Interviewer: The target is a Big-1 domain-containing protein from Planctomycetota: MKLVNRKSMFFYLMCIGILFMNSCAQTPPYGEAIKIIVTPHKLSICSGSEDTIFVKLLDKEGGPLFGMEVKAVSTSPTVATVTPGALTDATGKATFTVKGISPGATTIVLSVAGQKATMEVIFIEH

The starting minibinder is: SPPLKFRPIPIRIRNKKGEWITIPFPFPEEPLSLEQAREMLRALRRFLRRNDIDEEDFYRELAKKQ

A model of the two together, with the target as the first chain:
């Protein structure tokens, strides 16, 4: 077993220092989109049911963007509601609960860092 | 602007050479901007590569601590 060495402490201090500098004097990057992956793209639910959707955020190299807030809005909340916000975990994944209210269709709009993705929810009653 | 707050999380992981390493990972206590998240990921990737740590293994171990 090896303890954390001075290289690990150096990484920690560098990471903190870099983030401080960037917080003070940043220019937004041009046109570089994060990759937003929504699973599933379409969900069917029944009355009184809940289901889960996942949002994964990746950079251009496929790396997980963790610690970012993803916001969610249902365009027709009388049809289905959704968790209004969630942070991405260490794998870049944020989890949202969708609850069916009444029959119909709605769109869940997911937004992060000025970018949007959508998925469809269909509420089915027998 | 105020400095970001971090909570050090000890991540114990085995590198590709089979050696155990404990990393005091600085996990953010506040939501990151996109640029902050990109720079943290870039710095992390450089560190993992330099220390022969599998990136997917690291994310898996870090996720266990959340």
């Amino acid at each position: 077993m090896k303890l954390v060495n001075r290289k690990s402490m150096f990484f920690y201090l560098m990471c903190i220092g870099i983030l401080f500098m960037n917080s003070c004097a940043q220019t937004p990057p041009y046109g570089e989109a994060i990759k937003i992956i929504v699973t599933p793209h379409k969900l069917s639910i029944c009355s009184g049911s809940e289901d889960t959707i996942f949002v994964k955020l990746l950079d251009k190299e496929g790396g997980p963007l963790f610690g970012m807030e993803v916001k969610a809005v249902s365009t027709s909340p009388t049809v289905a509601t959704v968790t209004p916000g969630a942070l991405t975990d260490a794998t870049g994944k944020a989890t949202f609960t969708v609850k069916g209210i009444s029959p119909g269709a709605t769109t869940i709009v997911l937004s992060v860092a000025g970018q949007k993705a959508t998925m469809e929810v269909i509420f089915i009653e027998h | 602007s105020p400095p970001l707050k971090f909570r050090p999380i000890p991540i114990r992981i085995r590198n590709k050479k089979g050696e155990w390493i404990t990393i005091p990972f600085p996990f953010p206590e506040e939501p990151l901007s996109l640029e902050q998240a990109r720079e943290m990921l870039r710095a992390l990737r450089r560190f993992l590569r330099r220390n022969d740590i599998d990136e997917e293994d690291f994310y898996r171990e870090l996720a266990k601590k959340q």

Designer: Every structure and binding effect described here is computed, not measured.

Interviewer: The first variant has T22D in the binder's second strand and A43G in its first helix. T22 grazes target K2 and S8, and A43 grazes target F11. What happens?

Designer: The modelled interface improves, and both edits stay. D22 makes a backbone hydrogen bond to target S8, G43 has no lasting contact, and binder N51 reaches target K7. Neither edit can be credited alone.

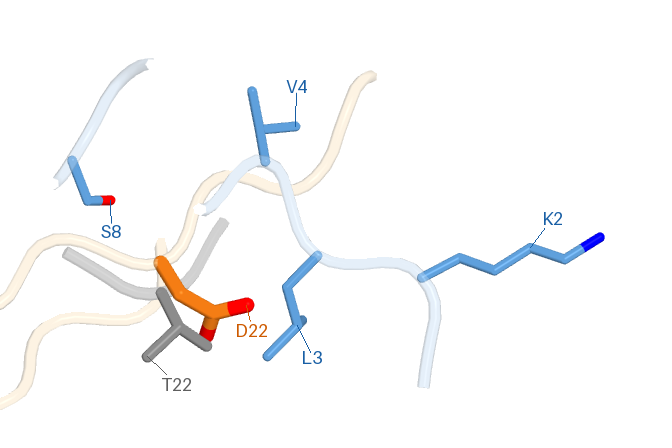
T22D beside target K2, L3, V4 and S8, with the old side chain gray, the new one orange and target residues blue. Each close-up shows one of several predicted models, with close polar atoms joined by dashes; the discussion ignores those that don't recur across predictions.

Interviewer: What about E39V and A63K? E39, in the first helix, rests against target I18, while A63, in the second, skims target T91.

Designer: They are predicted to weaken binding. V39 keeps I18 and adds target M21, but K63 sits near target K93, so repulsion between positive charges may contribute.

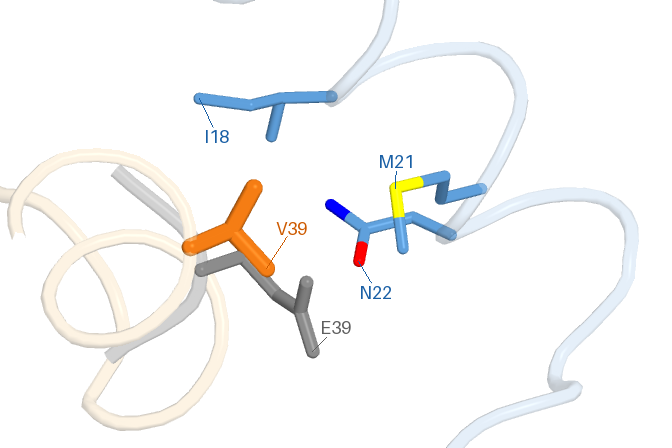
E39V with target I18, M21 and N22.

Interviewer: Next are I23L and Q66Y. I23 brushes target S8. The terminal Q66 meets target D89 and hydrogen-bonds to the backbone of target A90.

Designer: This variant is predicted to bind more weakly. L23 gains a backbone hydrogen bond to S8 and contact with target F11, but Y66 finds no stable partner. Losing glutamine's hydrogen bond could outweigh those gains.

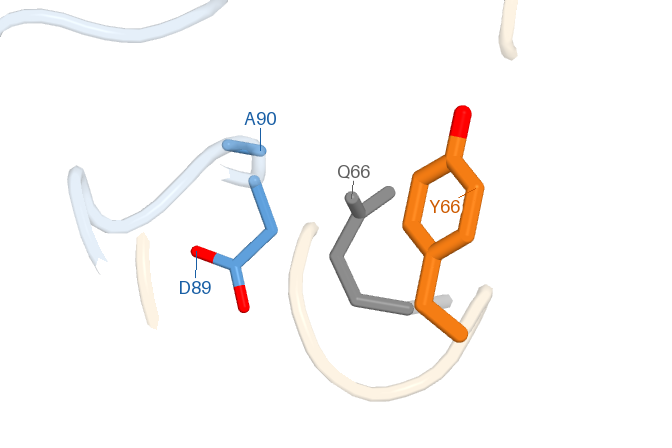
Q66Y with target D89 and A90.

Interviewer: And E39L with Q66E, replacing the residues against target I18 and D89?

Designer: The pair is predicted to be harmful. L39 only grazes target N22, and E66 hardly reaches target D89 and A90. Glutamate lacks glutamine's hydrogen-bond donor and shares D89's charge, which may matter.

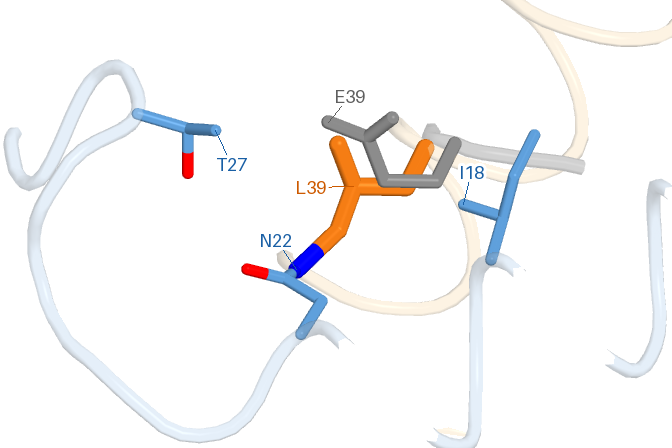
E39L with target I18, N22 and T27.

Interviewer: I23P and R46P replace a strand residue near target S8 and a helix residue against target M14. How do they fare?

Designer: They are predicted to destabilize the complex severely, leaving no reliable placement for the binder. Proline has no backbone hydrogen to donate and may disrupt the strand, the helix or both.

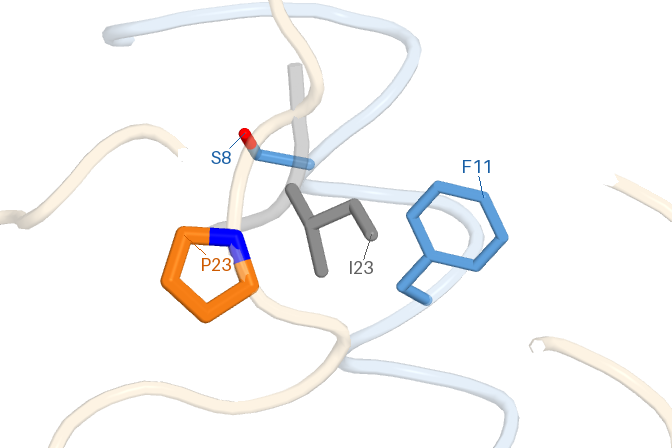
I23P with target S8 and F11.

Interviewer: F27Y comes alone, in the second strand, where F27 lies against target F66, D89 and A90.

Designer: It is predicted to strengthen binding and joins the best design so far. Y27 contacts target G67, T88, D89 and A90 and hydrogen-bonds to T88's backbone. The hydroxyl probably adds a polar anchor while preserving ring packing, although binder R38 loses its salt bridge with target E32.

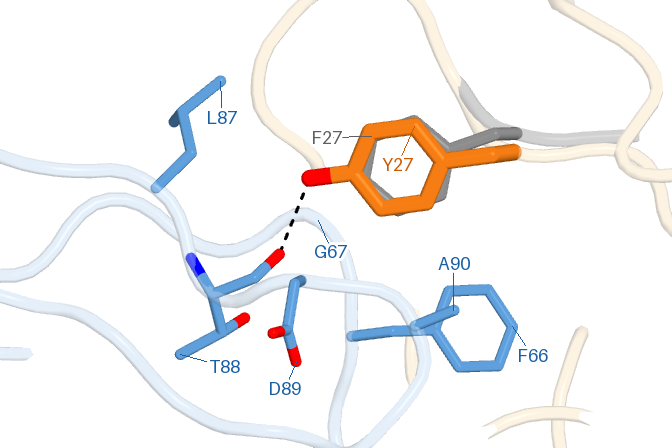
F27Y with target F66, G67, L87, T88, D89 and A90.

Interviewer: Then R38L, in the first helix? R38 now only skirts target E32, I34 and L65.

Designer: The modelled interface deteriorates. L38 settles against target L65, but binder L34 loses that same partner. The new hydrophobic contact seems only to replace an existing one, and a positive charge near the acidic E32 is gone.

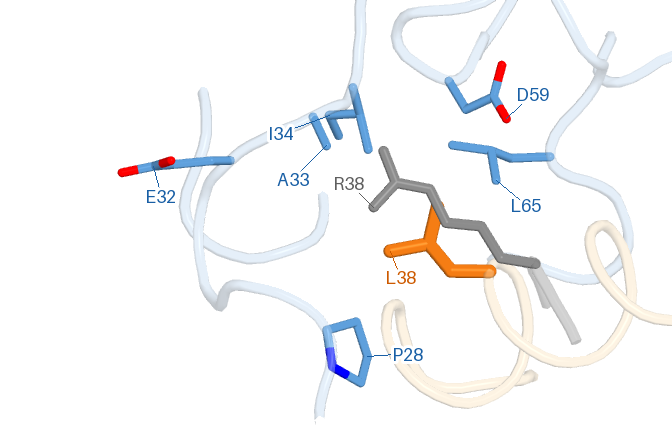
R38L with target P28, E32, A33, I34, D59 and L65.

Interviewer: I9Q changes a first-strand residue that just brushes target A90.

Designer: It is predicted to be very harmful. Q9 holds no contact, binder Y27 loses target G67 and A90, and binder R45 loses its salt bridge to target D59. Isoleucine, hydrophobic and suited to strands, may support the fold that positions them.

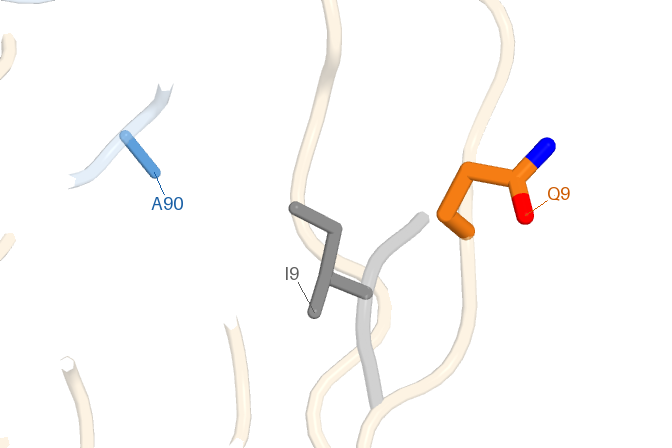
I9Q with target A90.

Interviewer: What if P24N accompanies E39L? P24, in the second strand, touches target S8, and E39 touches target I18 and N22.

Designer: Predicted binding is much weaker. N24 makes a backbone hydrogen bond to S8 and L39 keeps I18, but N22 is lost, as is binder R45's packing against target E61. These modest changes don't explain so large a drop.

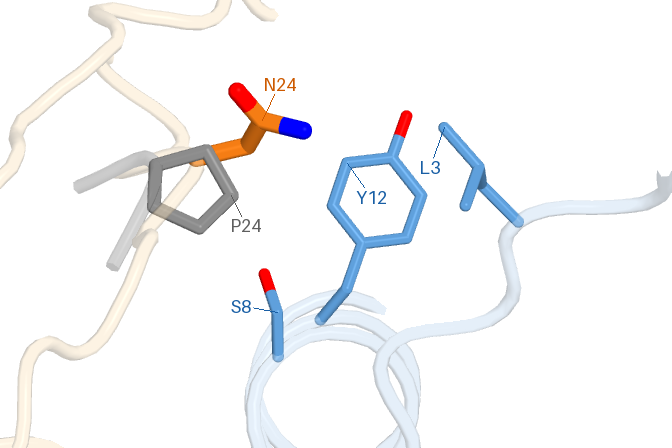
P24N with target L3, S8 and Y12.

Interviewer: L34Y and G43M both sit in the first helix. L34 nestles among target I34, L65, M68 and A113, while G43 grazes target F11, M14 and I18.

Designer: The modelled interface deteriorates sharply. Y34 trades A113 for target P29 and A33, M43 meets M14, and binder L32 loses target F66. Either larger side chain might push its neighbours out of position.

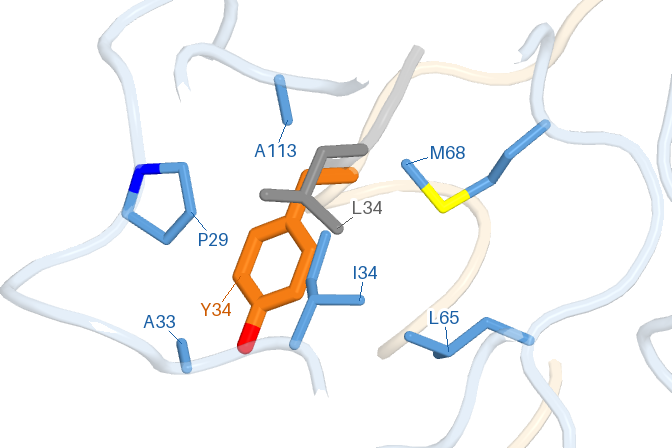
L34Y with target P29, A33, I34, L65, M68 and A113.

Interviewer: How about F25Y and Q36L? F25 lies against target F66 and A90, and Q36 against target L19.

Designer: Together they are predicted to destabilize the complex greatly, and no trustworthy arrangement emerges. Burying a hydroxyl in hydrophobic surroundings could be costly, but Q36L may equally be responsible.

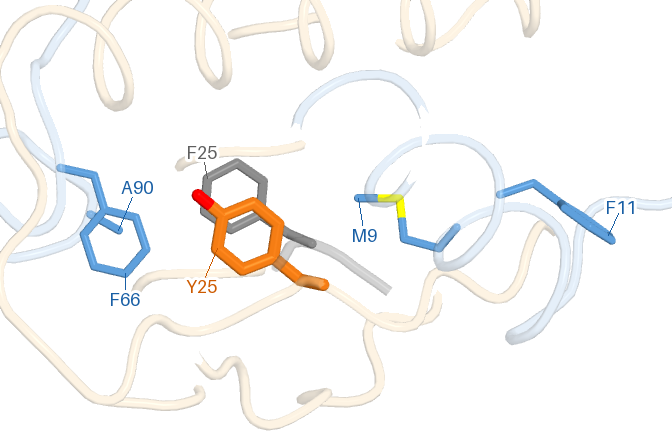
F25Y with target M9, F11, F66 and A90.

Interviewer: Now P24M and F47M. P24 touches target S8, and F47, in the first helix, covers target K7 and F11.

Designer: This variant is predicted to bind far more weakly. The binder shifts, putting M24 against target L87 and M47 against target F66. Flexible methionines may not hold the target's helix as the rings do.

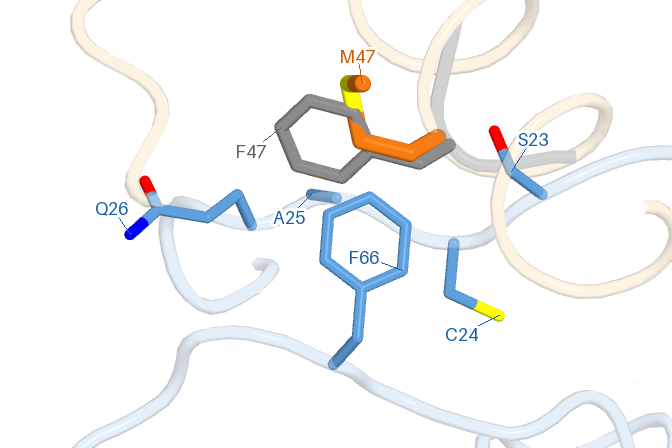
F47M with target S23, C24, A25, Q26 and F66, the old binder laid onto the new pose.

Interviewer: L41T and L62F change one residue in each helix. L41 contacts target D59, G63 and P64, and L62 contacts target A90.

Designer: They are predicted to weaken binding greatly. T41 hydrogen-bonds to P64's backbone and F62 retains A90, yet binder Y27 loses target G67 and A90. Threonine may cover the loop too poorly, or phenylalanine may crowd Y27.

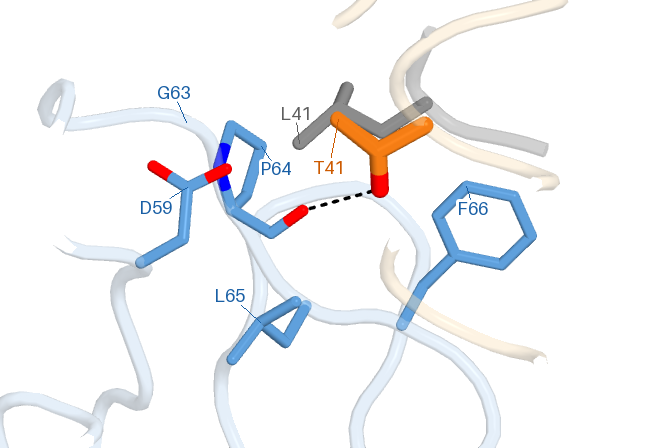
L41T with target D59, G63, P64, L65 and F66.

Interviewer: And L44A with Y59F? L44, in the first helix, touches target F11, while Y59, in the second, touches target P64.

Designer: These are predicted to stabilize the complex, so both carry forward. A44 has no persistent contact, but F59 spans target P64, F66 and A90. That nonpolar patch plausibly suits a ring without a hydroxyl, though the edits aren't separated. The gain comes despite binder Y27 losing its hydrogen bond to target T88.

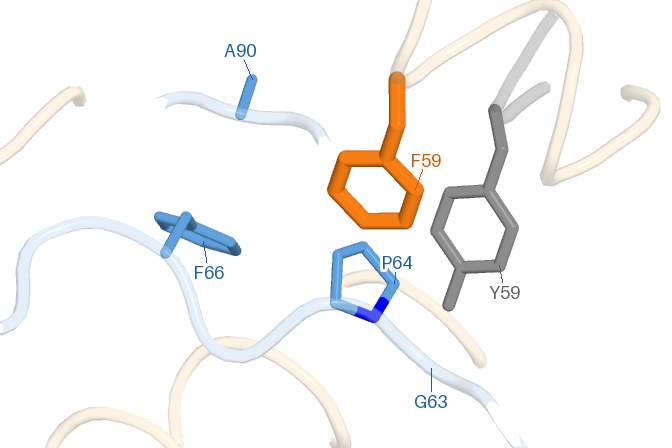
Y59F with target G63, P64, F66 and A90.

Interviewer: Next come P26Y and R60T. P26, in the second strand, fits against target F11, Y12 and C15, and R60, in the second helix, skims target T91.

Designer: The pair is predicted to be highly harmful. The binder moves, Y26 meets target L13 instead, and T60 has no settled partner. Tyrosine may be too large for proline's niche.

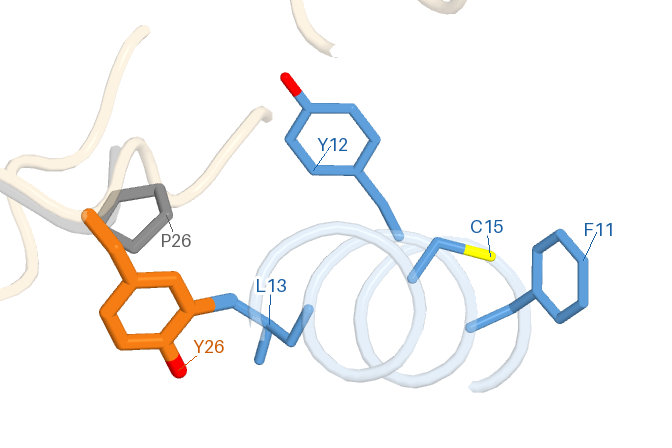
P26Y with target F11, Y12, L13 and C15.

Interviewer: What of N15D in the first strand and D52N in a loop? Neither original residue keeps a target contact.

Designer: The modelled interface deteriorates badly. The new residues also stay clear of the target, yet the binder shifts. Direct contacts don't explain this result.

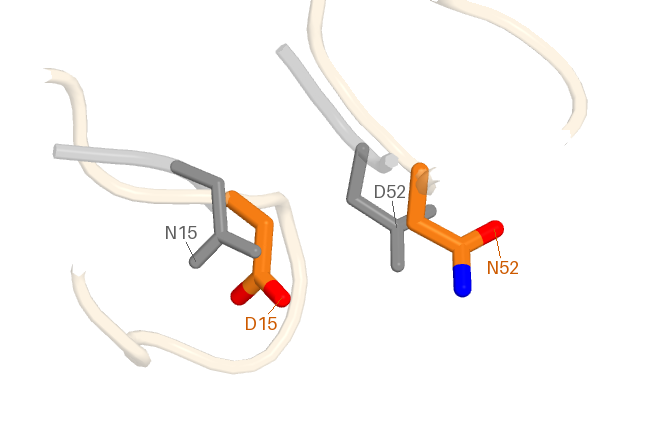
N15D and D52N, with no target residue close enough to be drawn.

Interviewer: Consider L4P with P24N. L4, in the opening loop, touches target L19, and P24 now only grazes target S8.

Designer: They are predicted to be harmless, with no clear gain, and aren't kept. P4 lets go of L19, and N24 brushes target F11. This casts suspicion on E39L in the earlier pairing with P24N, although the background differs.

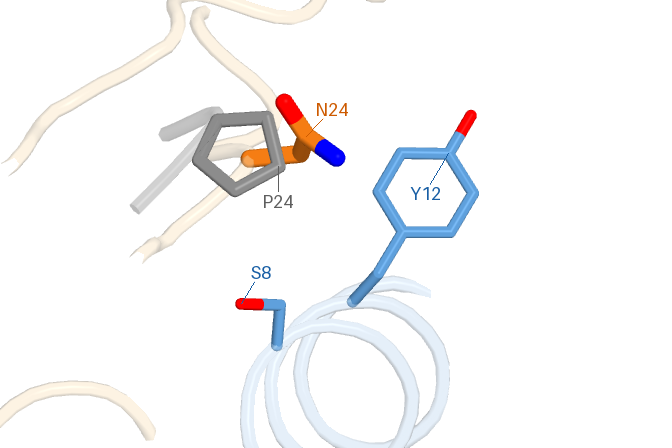
P24N with target S8 and Y12.

Interviewer: Which design is best overall?

Designer: The one carrying T22D, A43G, F27Y, L44A and Y59F. It is predicted to bind far more tightly than the start, with a confidently modelled interface: SPPLKFRPIPIRIRNKKGEWIDIPFPYPEEPLSLEQAREMLRGARRFLRRNDIDEEDFFRELAKKQ

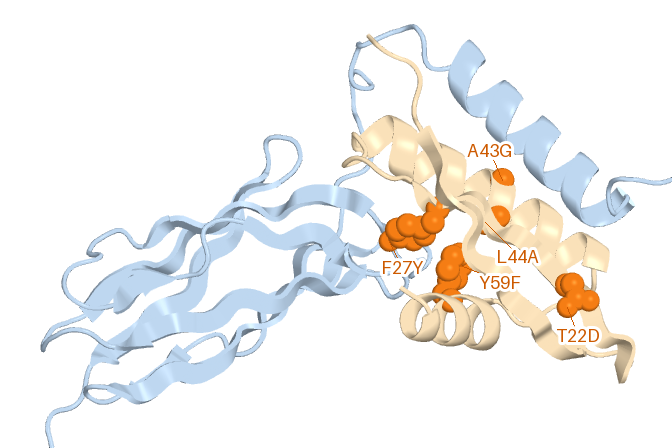
The final complex, with the target pale blue, the binder pale orange and side chains that differ from the start as orange spheres.

Interviewer: So what does this target want from a binder?

Designer: The predictions favor hydrophobic coverage with a few polar anchors. Binder F25, Y27 and F59 bring aromatic rings to target F66, with F59 also reaching target P64 and A90. Compact P26 and aromatic F47 meet the target's helix around F11. Leucines suit binder position 34, against target I34, L65 and M68, and position 41, against target G63 and P64.

Among the polar contacts, binder R45 supplies positive charge to target D59 and E61, binder L32 pairs backbones with target G67, and binder Q66 hydrogen-bonds to target A90. The predictions also favor keeping binder I9 and R38, despite their light contact.

Paired edits give less certain warnings: avoid extra bulk at binder positions 26, 34 and 43, new prolines at 23 and 46, replacements for E39 or Q66, and lysine near target K93. Even edits away from the interface can accompany a large loss in predicted binding.